Designing a minibinder against an Arachis TF-B3 domain-containing protein

This site posed a problem of mixed chemistry. Its strands carried phenylalanines, whose rings favor nonpolar cover, beside lysine and arginine, whose charges need water or polar partners, and a backbone available for hydrogen bonding. The target was a TF-B3 domain-containing protein from Arachis, possibly just one domain of it. Every structure and binding effect here was computed, not measured.

Target sequence: MPSLANFRFFKFIIPNMDNQIRMPTALSNLVRETMSNPIEISTTNGQSWSISWGVEEEHPHRIVFTGGWRDFCKHYHLRISSMLLLSYHQPKFFYVAIHGTSFCEINYGR

The starting binder, 64 residues long: MSAIERIIAKLRELSKNSDVKVVIDGKDDAVIFDRKTGKQVEPKRILEIIDRAAKRVEEEEAAQ

Predicted complex (target, then binder):
Amino acid sequence: MPSLANFRFFKFIIPNMDNQIRMPTALSNLVRETMSNPIEISTTNGQSWSISWGVEEEHPHRIVFTGGWRDFCKHYHLRISSMLLLSYHQPKFFYVAIHGTSFCEINYGR
Amino acid sequence: MSAIERIIAKLRELSKNSDVKVVIDGKDDAVIFDRKTGKQVEPKRILEIIDRAAKRVEEEEAAQ
Repeated sequence: MPSLANFRFFKFIIPNMDNQIRMPTALSNLVRETMSNPIEISTTNGQSWSISWGVEEEHPHRIVFTGGWRDFCKHYHLRISSMLLLSYHQPKFFYVAIHGTSFCEINYGR
Repeated sequence: MSAIERIIAKLRELSKNSDVKVVIDGKDDAVIFDRKTGKQVEPKRILEIIDRAAKRVEEEEAAQ
């Protein structure tokens, strides 16, 4: 099986994503047995977040980020139509670029 | 239909007749592959594709 060095996808923020967010089925199928828990999420300017996750019991068993996700959303003021561009770097971290409603990357501040 | 849902629908249409394949898992996310190479497109190209789709939706709504 070829090694996946990066898996890239984007997500729009829609209602009811403030406490949890689901990963794509394609990513979940590849990594749910190997991904670190908690997982580290790093913004493009180097801020780091520890996020716990689980796997849905129902098919297709998607990975769901849960613990820590609400704090991440509050810190960056994620709103409906915000967009996340994510790259998974196995086995232990995601890079995330956060884009506002104009699709410009946000100012990550403090 | 929300603006996000319209953009996702536009991306699904784009997948049918273009050099990219867009795999969509619901209303809110996608993975984009280059059909020629079979590999995921680079982040800059993802942003360009999304921006183009969003502009197309705006243009179609303005024409209504």

The binder met the target with two helices, two strands and a loop. It served as the first running best, and each step made replacements in the running best of the moment.

Step 1. Alanine went in place of Ile8, glutamate in place of Asp28 and valine in place of Ile46. The isoleucines had rested on the target's Phe12 and on its Phe10 and Leu85, respectively. Asp28 had formed a salt bridge with the target's Lys11, paired backbones with Phe12 and touched Ile14 and Met17. With these replacements, the modelled complex seemed far more loosely bound, and they were dropped. No reliable pose emerged, so contacts could not explain the loss.

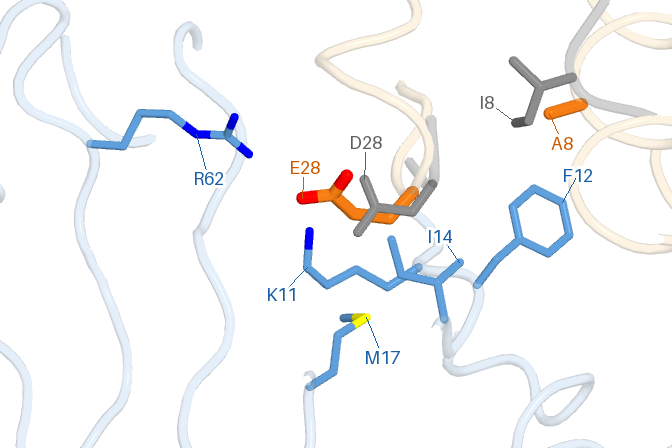
Glutamate in place of Asp28 and alanine in place of Ile8 near the target's Lys11, Phe12, Ile14 and Met17, with old side chains gray, new ones orange and target residues blue. These views use one predicted model apiece and draw its polar contacts as dashes; some don't hold up in repeat predictions, and the text doesn't count them.

Step 2. Glycine went in place of Ala30, a second-strand residue that had both pressed against the target's Phe10 and hydrogen-bonded to its backbone. Adding glycine was predicted to make binding far tighter, and this became the running best. The backbone bond survived without the packing, although the binder's Glu42 lost its salt bridge to the target's Arg8. Alanine's methyl group had probably crowded the ring, hindering a close fit between the strands.

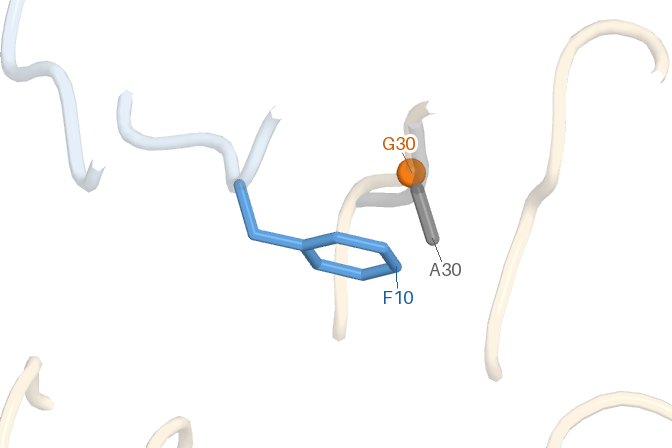
Glycine in place of Ala30, beside the target's Phe10.

Step 3. Threonine went in place of both Ile50 and Asp51 in the second helix. Ile50 had contacted the target's Phe10, Phe12, Met83 and Phe103, while Asp51 had only grazed Phe103. The variant's computed affinity roughly matched the running best, which stood. Thr50 retained just the target's Phe10 and Met83, while Thr51 settled against Phe103, perhaps offsetting the loss.

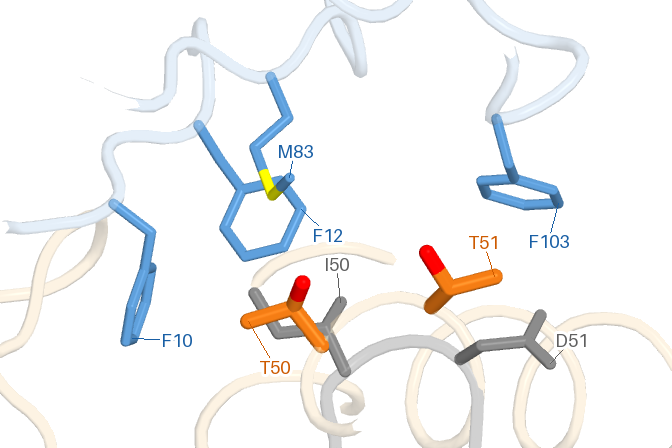
Threonines in place of Ile50 and Asp51, with the target's Phe10, Phe12, Met83 and Phe103.

Step 4. Leucine went in place of Val31, which had leaned on the target's Phe7 from the second strand. According to the model, this left binding essentially unaffected, and the running best stayed. Leucine met the same ring, so its extra carbon apparently added little.

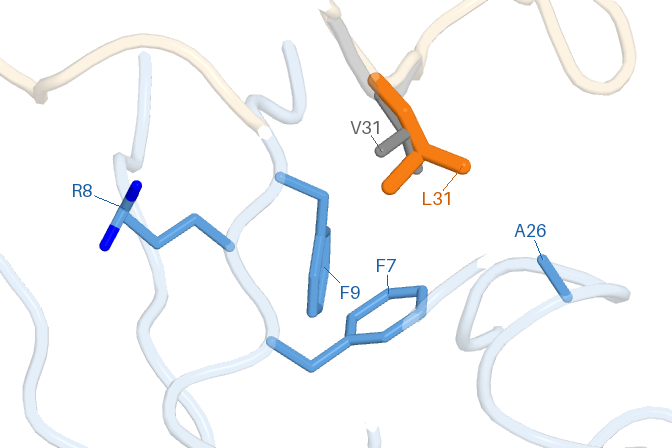
Leucine in place of Val31, near the target's Phe7, Arg8, Phe9 and Ala26.

Step 5. Aspartate went in place of Glu42, a loop residue brushing the target's Arg8, and valine in place of Ile50, which lay against its Phe10, Phe12, Met83 and Phe103. Introducing the pair was expected to leave binding about intact, and neither was kept. Both shorter side chains preserved their predecessors' contacts and chemical character, which probably explained the tie.

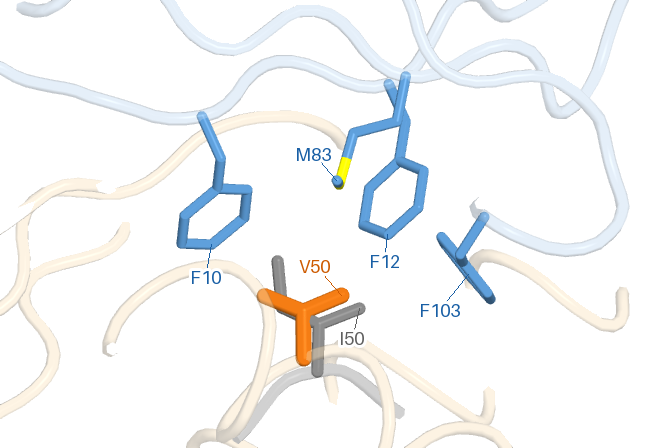
Valine in place of Ile50, among the target's Phe10, Phe12, Met83 and Phe103.

Step 6. Methionine went in place of Gly30, whose only contact had been its backbone bond to the target's Phe10. With methionine, the predicted complex seemed far more loosely bound, so glycine stayed. The new side chain reached the target's Phe10 and Phe12. However, the binder's Asp28 lost its backbone bond to Phe12, while gaining a salt bridge to the target's Arg62, and the binder's Ile4 left the target's Ile14. The added bulk had likely pried the strands apart.

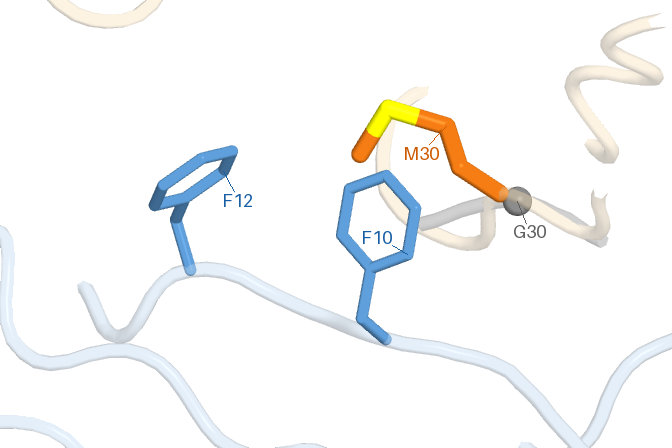
Methionine in place of Gly30, with the target's Phe10 and Phe12.

Step 7. Glutamate went in place of Gly30, the backbone partner of the target's Phe10, and threonine in place of Leu47, which had covered its Leu85 and His99. Adding both was expected to make binding far weaker, and they were discarded. Glu30 pressed on the target's Phe10, Thr47 lost His99, and the binder's Ile4 and Ile7 lost the target's Ile14 and Phe12, respectively. Bulk and charge against an aromatic ring were plausible causes, though the threonine may have contributed.

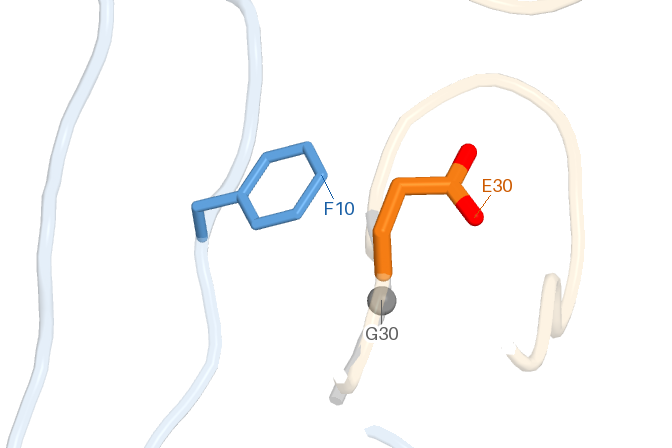
Glutamate in place of Gly30, next to the target's Phe10.

Step 8. Alanine went in place of Gly30, valine in place of Ile32 and serine in place of Pro43. The first two positions had met the target's Phe10, through backbone and packing respectively, and the proline had touched its Arg8. This variant's predicted affinity fell far below the running best, which was retained. Ala30 again pressed on the target's Phe10, Val32 scarcely reached it, and Ser43 touched Leu85 instead of Arg8. Given step 2, restoring the methyl group probably explained much of the loss.

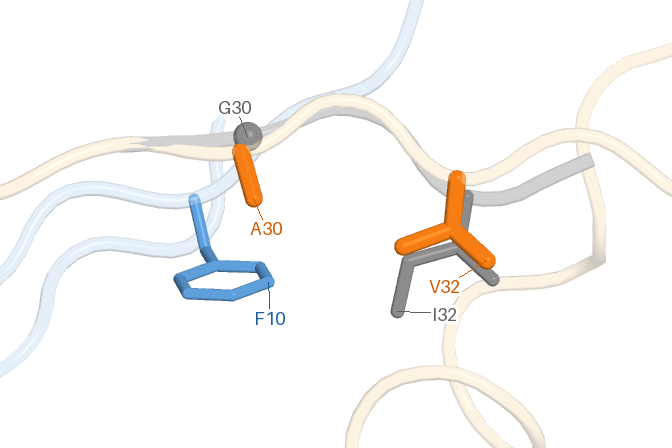
Alanine in place of Gly30 and valine in place of Ile32, around the target's Phe10.

Step 9. Glycine went in place of Asp29, leucine in place of Val31 and lysine in place of Asp51. Asp29 had touched the target's Pro24 and formed salt bridges with its Lys11 and Arg62. Val31 had met the target's Phe7, and Asp51 had skimmed its Phe103. According to the model, the trio increased binding, and it became the running best. Gly29 gave up the salt bridges and only grazed the target's Phe10 and Lys11, Leu31 kept Phe7, and Lys51 lay against Phe103. Because leucine alone had been neutral, the gain may have come from a less crowded strand or from lysine's long hydrocarbon stem, but neither was tested separately.

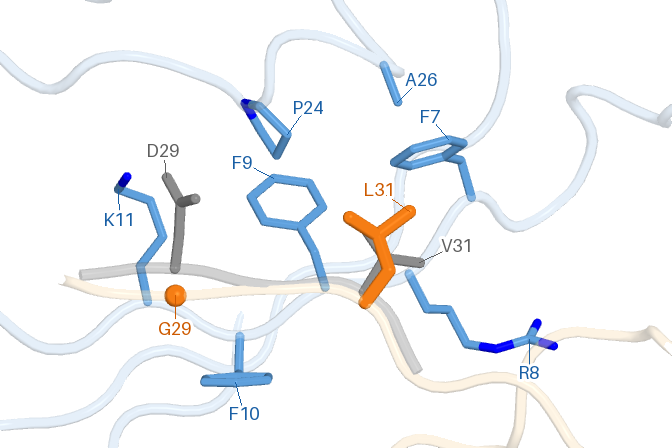
Leucine in place of Val31 and glycine in place of Asp29, near the target's Phe7, Phe9, Phe10, Lys11 and Pro24.

Step 10. Alanine went in place of Ile24, a first-strand residue in faint contact with the target's Phe10. Introducing it was predicted to leave binding roughly intact, and it was not adopted. Alanine made no lasting target contact, while the neighboring Asp25 gained a salt bridge to the target's Lys11. The isoleucine had apparently contributed little.

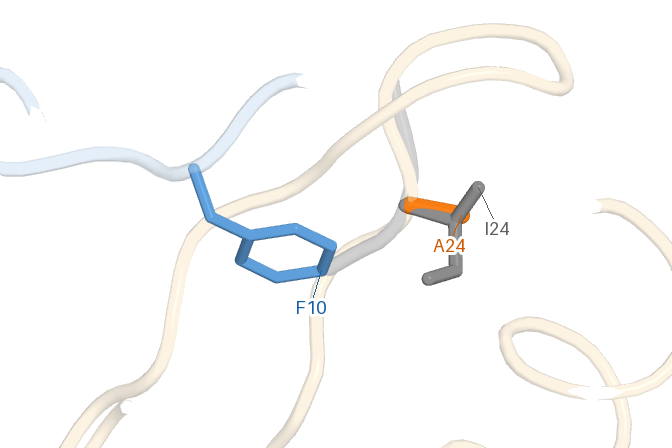
Alanine in place of Ile24, with the target's Phe10.

Step 11. Asparagine went in place of Gln40, a loop residue that had packed against and hydrogen-bonded with the target's Arg8. With asparagine, the modelled complex seemed about as tightly bound, and glutamine remained. The shorter amide reproduced those interactions, although the binder's Val41 lost its own bond to that arginine. Either amide seemed adequate.

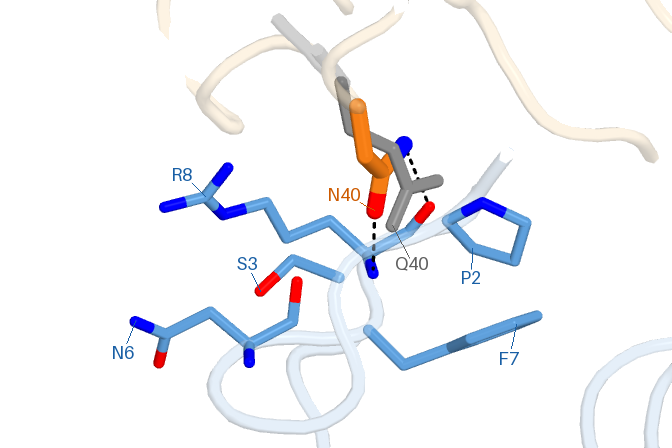
Asparagine in place of Gln40, near the target's Asn6, Phe7 and Arg8.

Step 12. Valine went in place of Ile7, and leucine in place of both Asp28 and Ile50. Ile7 had touched the target's Phe12; Asp28 its Lys11, Phe12, Ile14 and Met17; and Ile50 its Phe10, Met83 and Phe103. Adding these was expected to make binding weaker, and the running best held. Val7 now hardly reached the target's Phe12, though Leu50 gained it. Leu28 kept the backbone bond but lost the salt bridge and the target's Met17, and the binder's Ile4 lost the target's Ile14 and Ser81. Looser first-helix packing or lost polarity at position 28 could have been responsible.

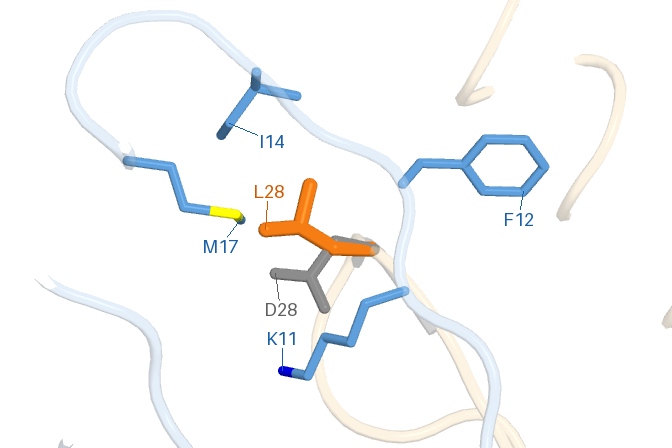
Leucine in place of Asp28, with the target's Lys11, Phe12, Ile14 and Met17.

Step 13. Asparagine alone went in place of Asp28, the salt-bridge partner of the target's Lys11 and backbone partner of its Phe12. The variant's computed affinity was about level with the running best, so aspartate stayed. Asparagine lost the salt bridge but kept the backbone pairing and added a hydrogen bond to the backbone of the target's Phe12. The charge thus seemed dispensable when a small polar group took over.

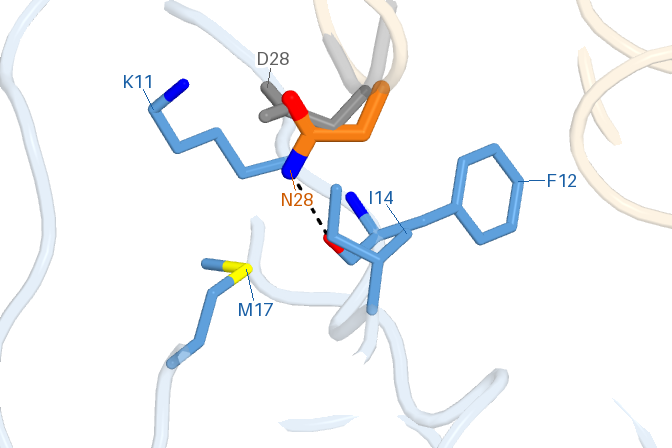
Asparagine in place of Asp28, beside the target's Lys11, Phe12, Ile14 and Met17.

Step 14. Phenylalanine went in place of Ile50, which had sat against the target's Phe10, Met83 and Phe103. According to the model, this decreased binding, and it was set aside. The ring also reached the target's Phe12, but the binder's Met46 position, then still isoleucine, lost the target's Phe10, and the binder's Ala54 lost Phe103. A site that had tolerated smaller residues was probably overfilled.

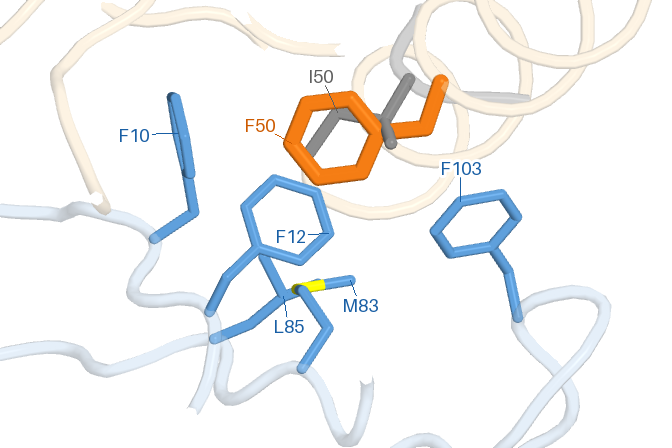
Phenylalanine in place of Ile50, among the target's Phe10, Phe12, Met83, Leu85 and Phe103.

Step 15. Alanine went in place of Ile8, which had reached from the first helix to the target's Phe12. Introducing it was predicted to lower binding, so isoleucine remained. Alanine held no stable target contact and was presumably too short to cover the ring. This may also have explained part of step 1.

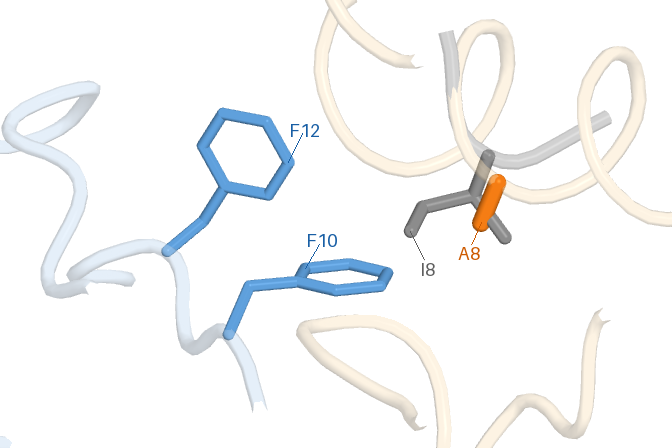
Alanine in place of Ile8, near the target's Phe10 and Phe12.

Step 16. Leucine went in place of Pro43 and methionine in place of Ile46, both in the second helix. The proline had touched the target's Arg8, and the isoleucine its Phe10 and Leu85. With both replacements, the modelled complex seemed more tightly bound, and it became the running best. The old contacts persisted, while Leu43 added the target's Leu85 and Leu86, and Met46 added its Arg8 and Phe9. Longer nonpolar side chains likely filled spare room, though their separate shares were unknown.

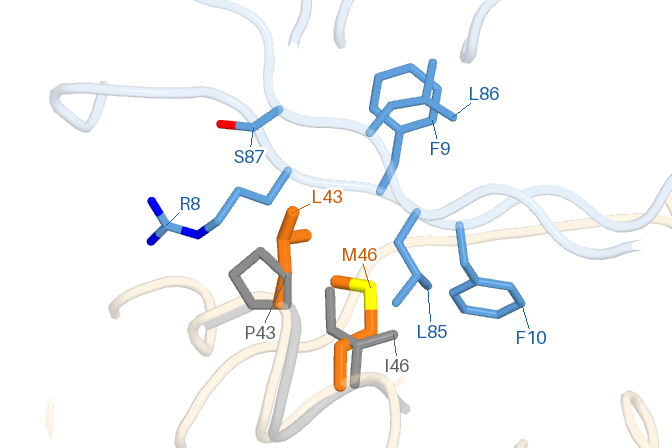
Methionine in place of Ile46 and leucine in place of Pro43, with the target's Arg8, Phe9, Phe10, Leu85 and Leu86.

Step 17. Lysine went in place of Leu31, which by then touched the target's Phe7 and Phe9. Adding lysine was expected to make binding weaker, and leucine stayed. Lysine kept only the target's Phe7, and its charge probably suited this aromatic patch less well than valine or leucine had.

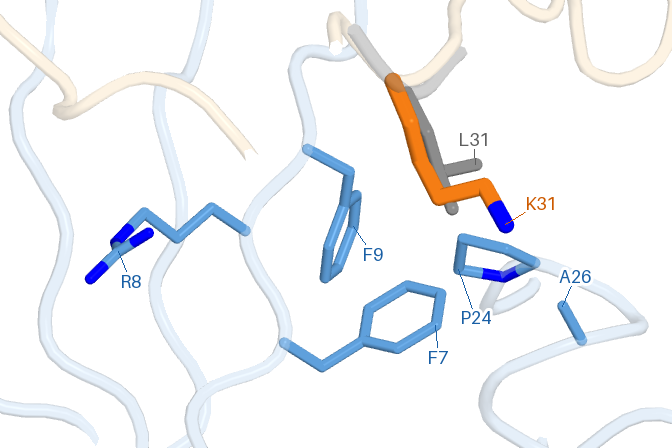
Lysine in place of Leu31, near the target's Phe7, Arg8, Phe9 and Pro24.

Step 18. Lysine went in place of Leu11, which had covered the target's Phe10 from the first helix, and isoleucine in place of Leu31, the partner of its Phe7 and Phe9. This variant's predicted affinity dropped far below the running best, and it was not kept. The new lysine made no persistent target contact, Ile31 retained only the target's Phe7, and contacts shifted along the first helix, with the binder's Ile4 leaving the target's Phe12 and Ser81. Putting a charge in a nonpolar position was the likelier cause, though it was not isolated.

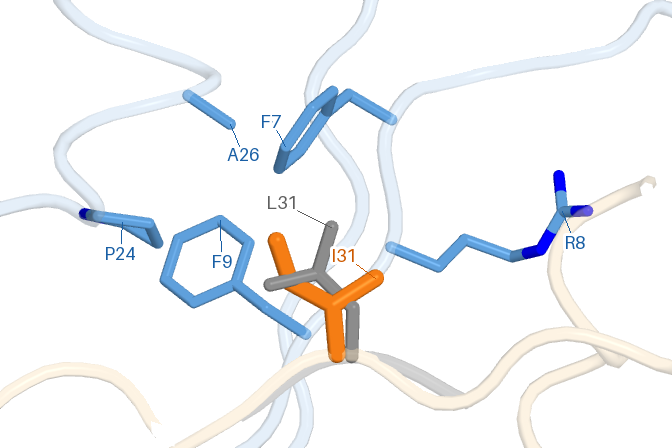
Isoleucine in place of Leu31, near the target's Phe7, Arg8, Phe9 and Pro24.

The best design overall came from step 16 and carried Gly29, Gly30, Leu31, Leu43, Met46 and Lys51. It was predicted to bind far better than the starting binder, with a confidently modelled interface.

Final sequence: MSAIERIIAKLRELSKNSDVKVVIDGKDGGLIFDRKTGKQVELKRMLEIIKRAAKRVEEEEAAQ

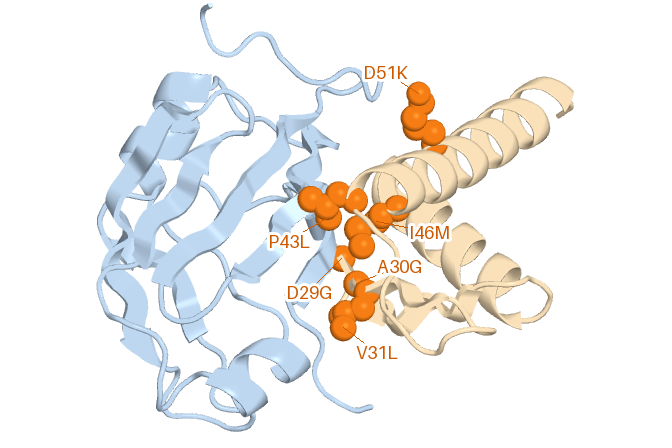
The whole final complex, with the target pale blue, the binder pale orange and side chains that differ from the start as orange spheres.

The predictions favored a binder strand pairing with the target's Phe10 and Phe12 through the backbones of positions 30 and 28. Position 30 called for glycine, and position 28 accepted either aspartate or asparagine. Around that strand, they favored aliphatic cover for the target's rings: the binder's Ile4, Ile7 and Ile8 on Phe12, its Leu11 and Ile32 on Phe10, and valine or leucine at position 31 on Phe7. In the second helix, Leu43 and Met46 together suited the surface around the target's Arg8 and Leu85, while a modest side chain at position 50 suited its Met83 and Phe103. Gly29 and Lys51 were favored as part of a group, and either amide at position 40 served the target's Arg8. The changes to avoid, by these predictions, were any of the tested side chains at position 30, an aromatic ring at 50, trimming Ile8, and lysine at 31 or, less certainly, at 11.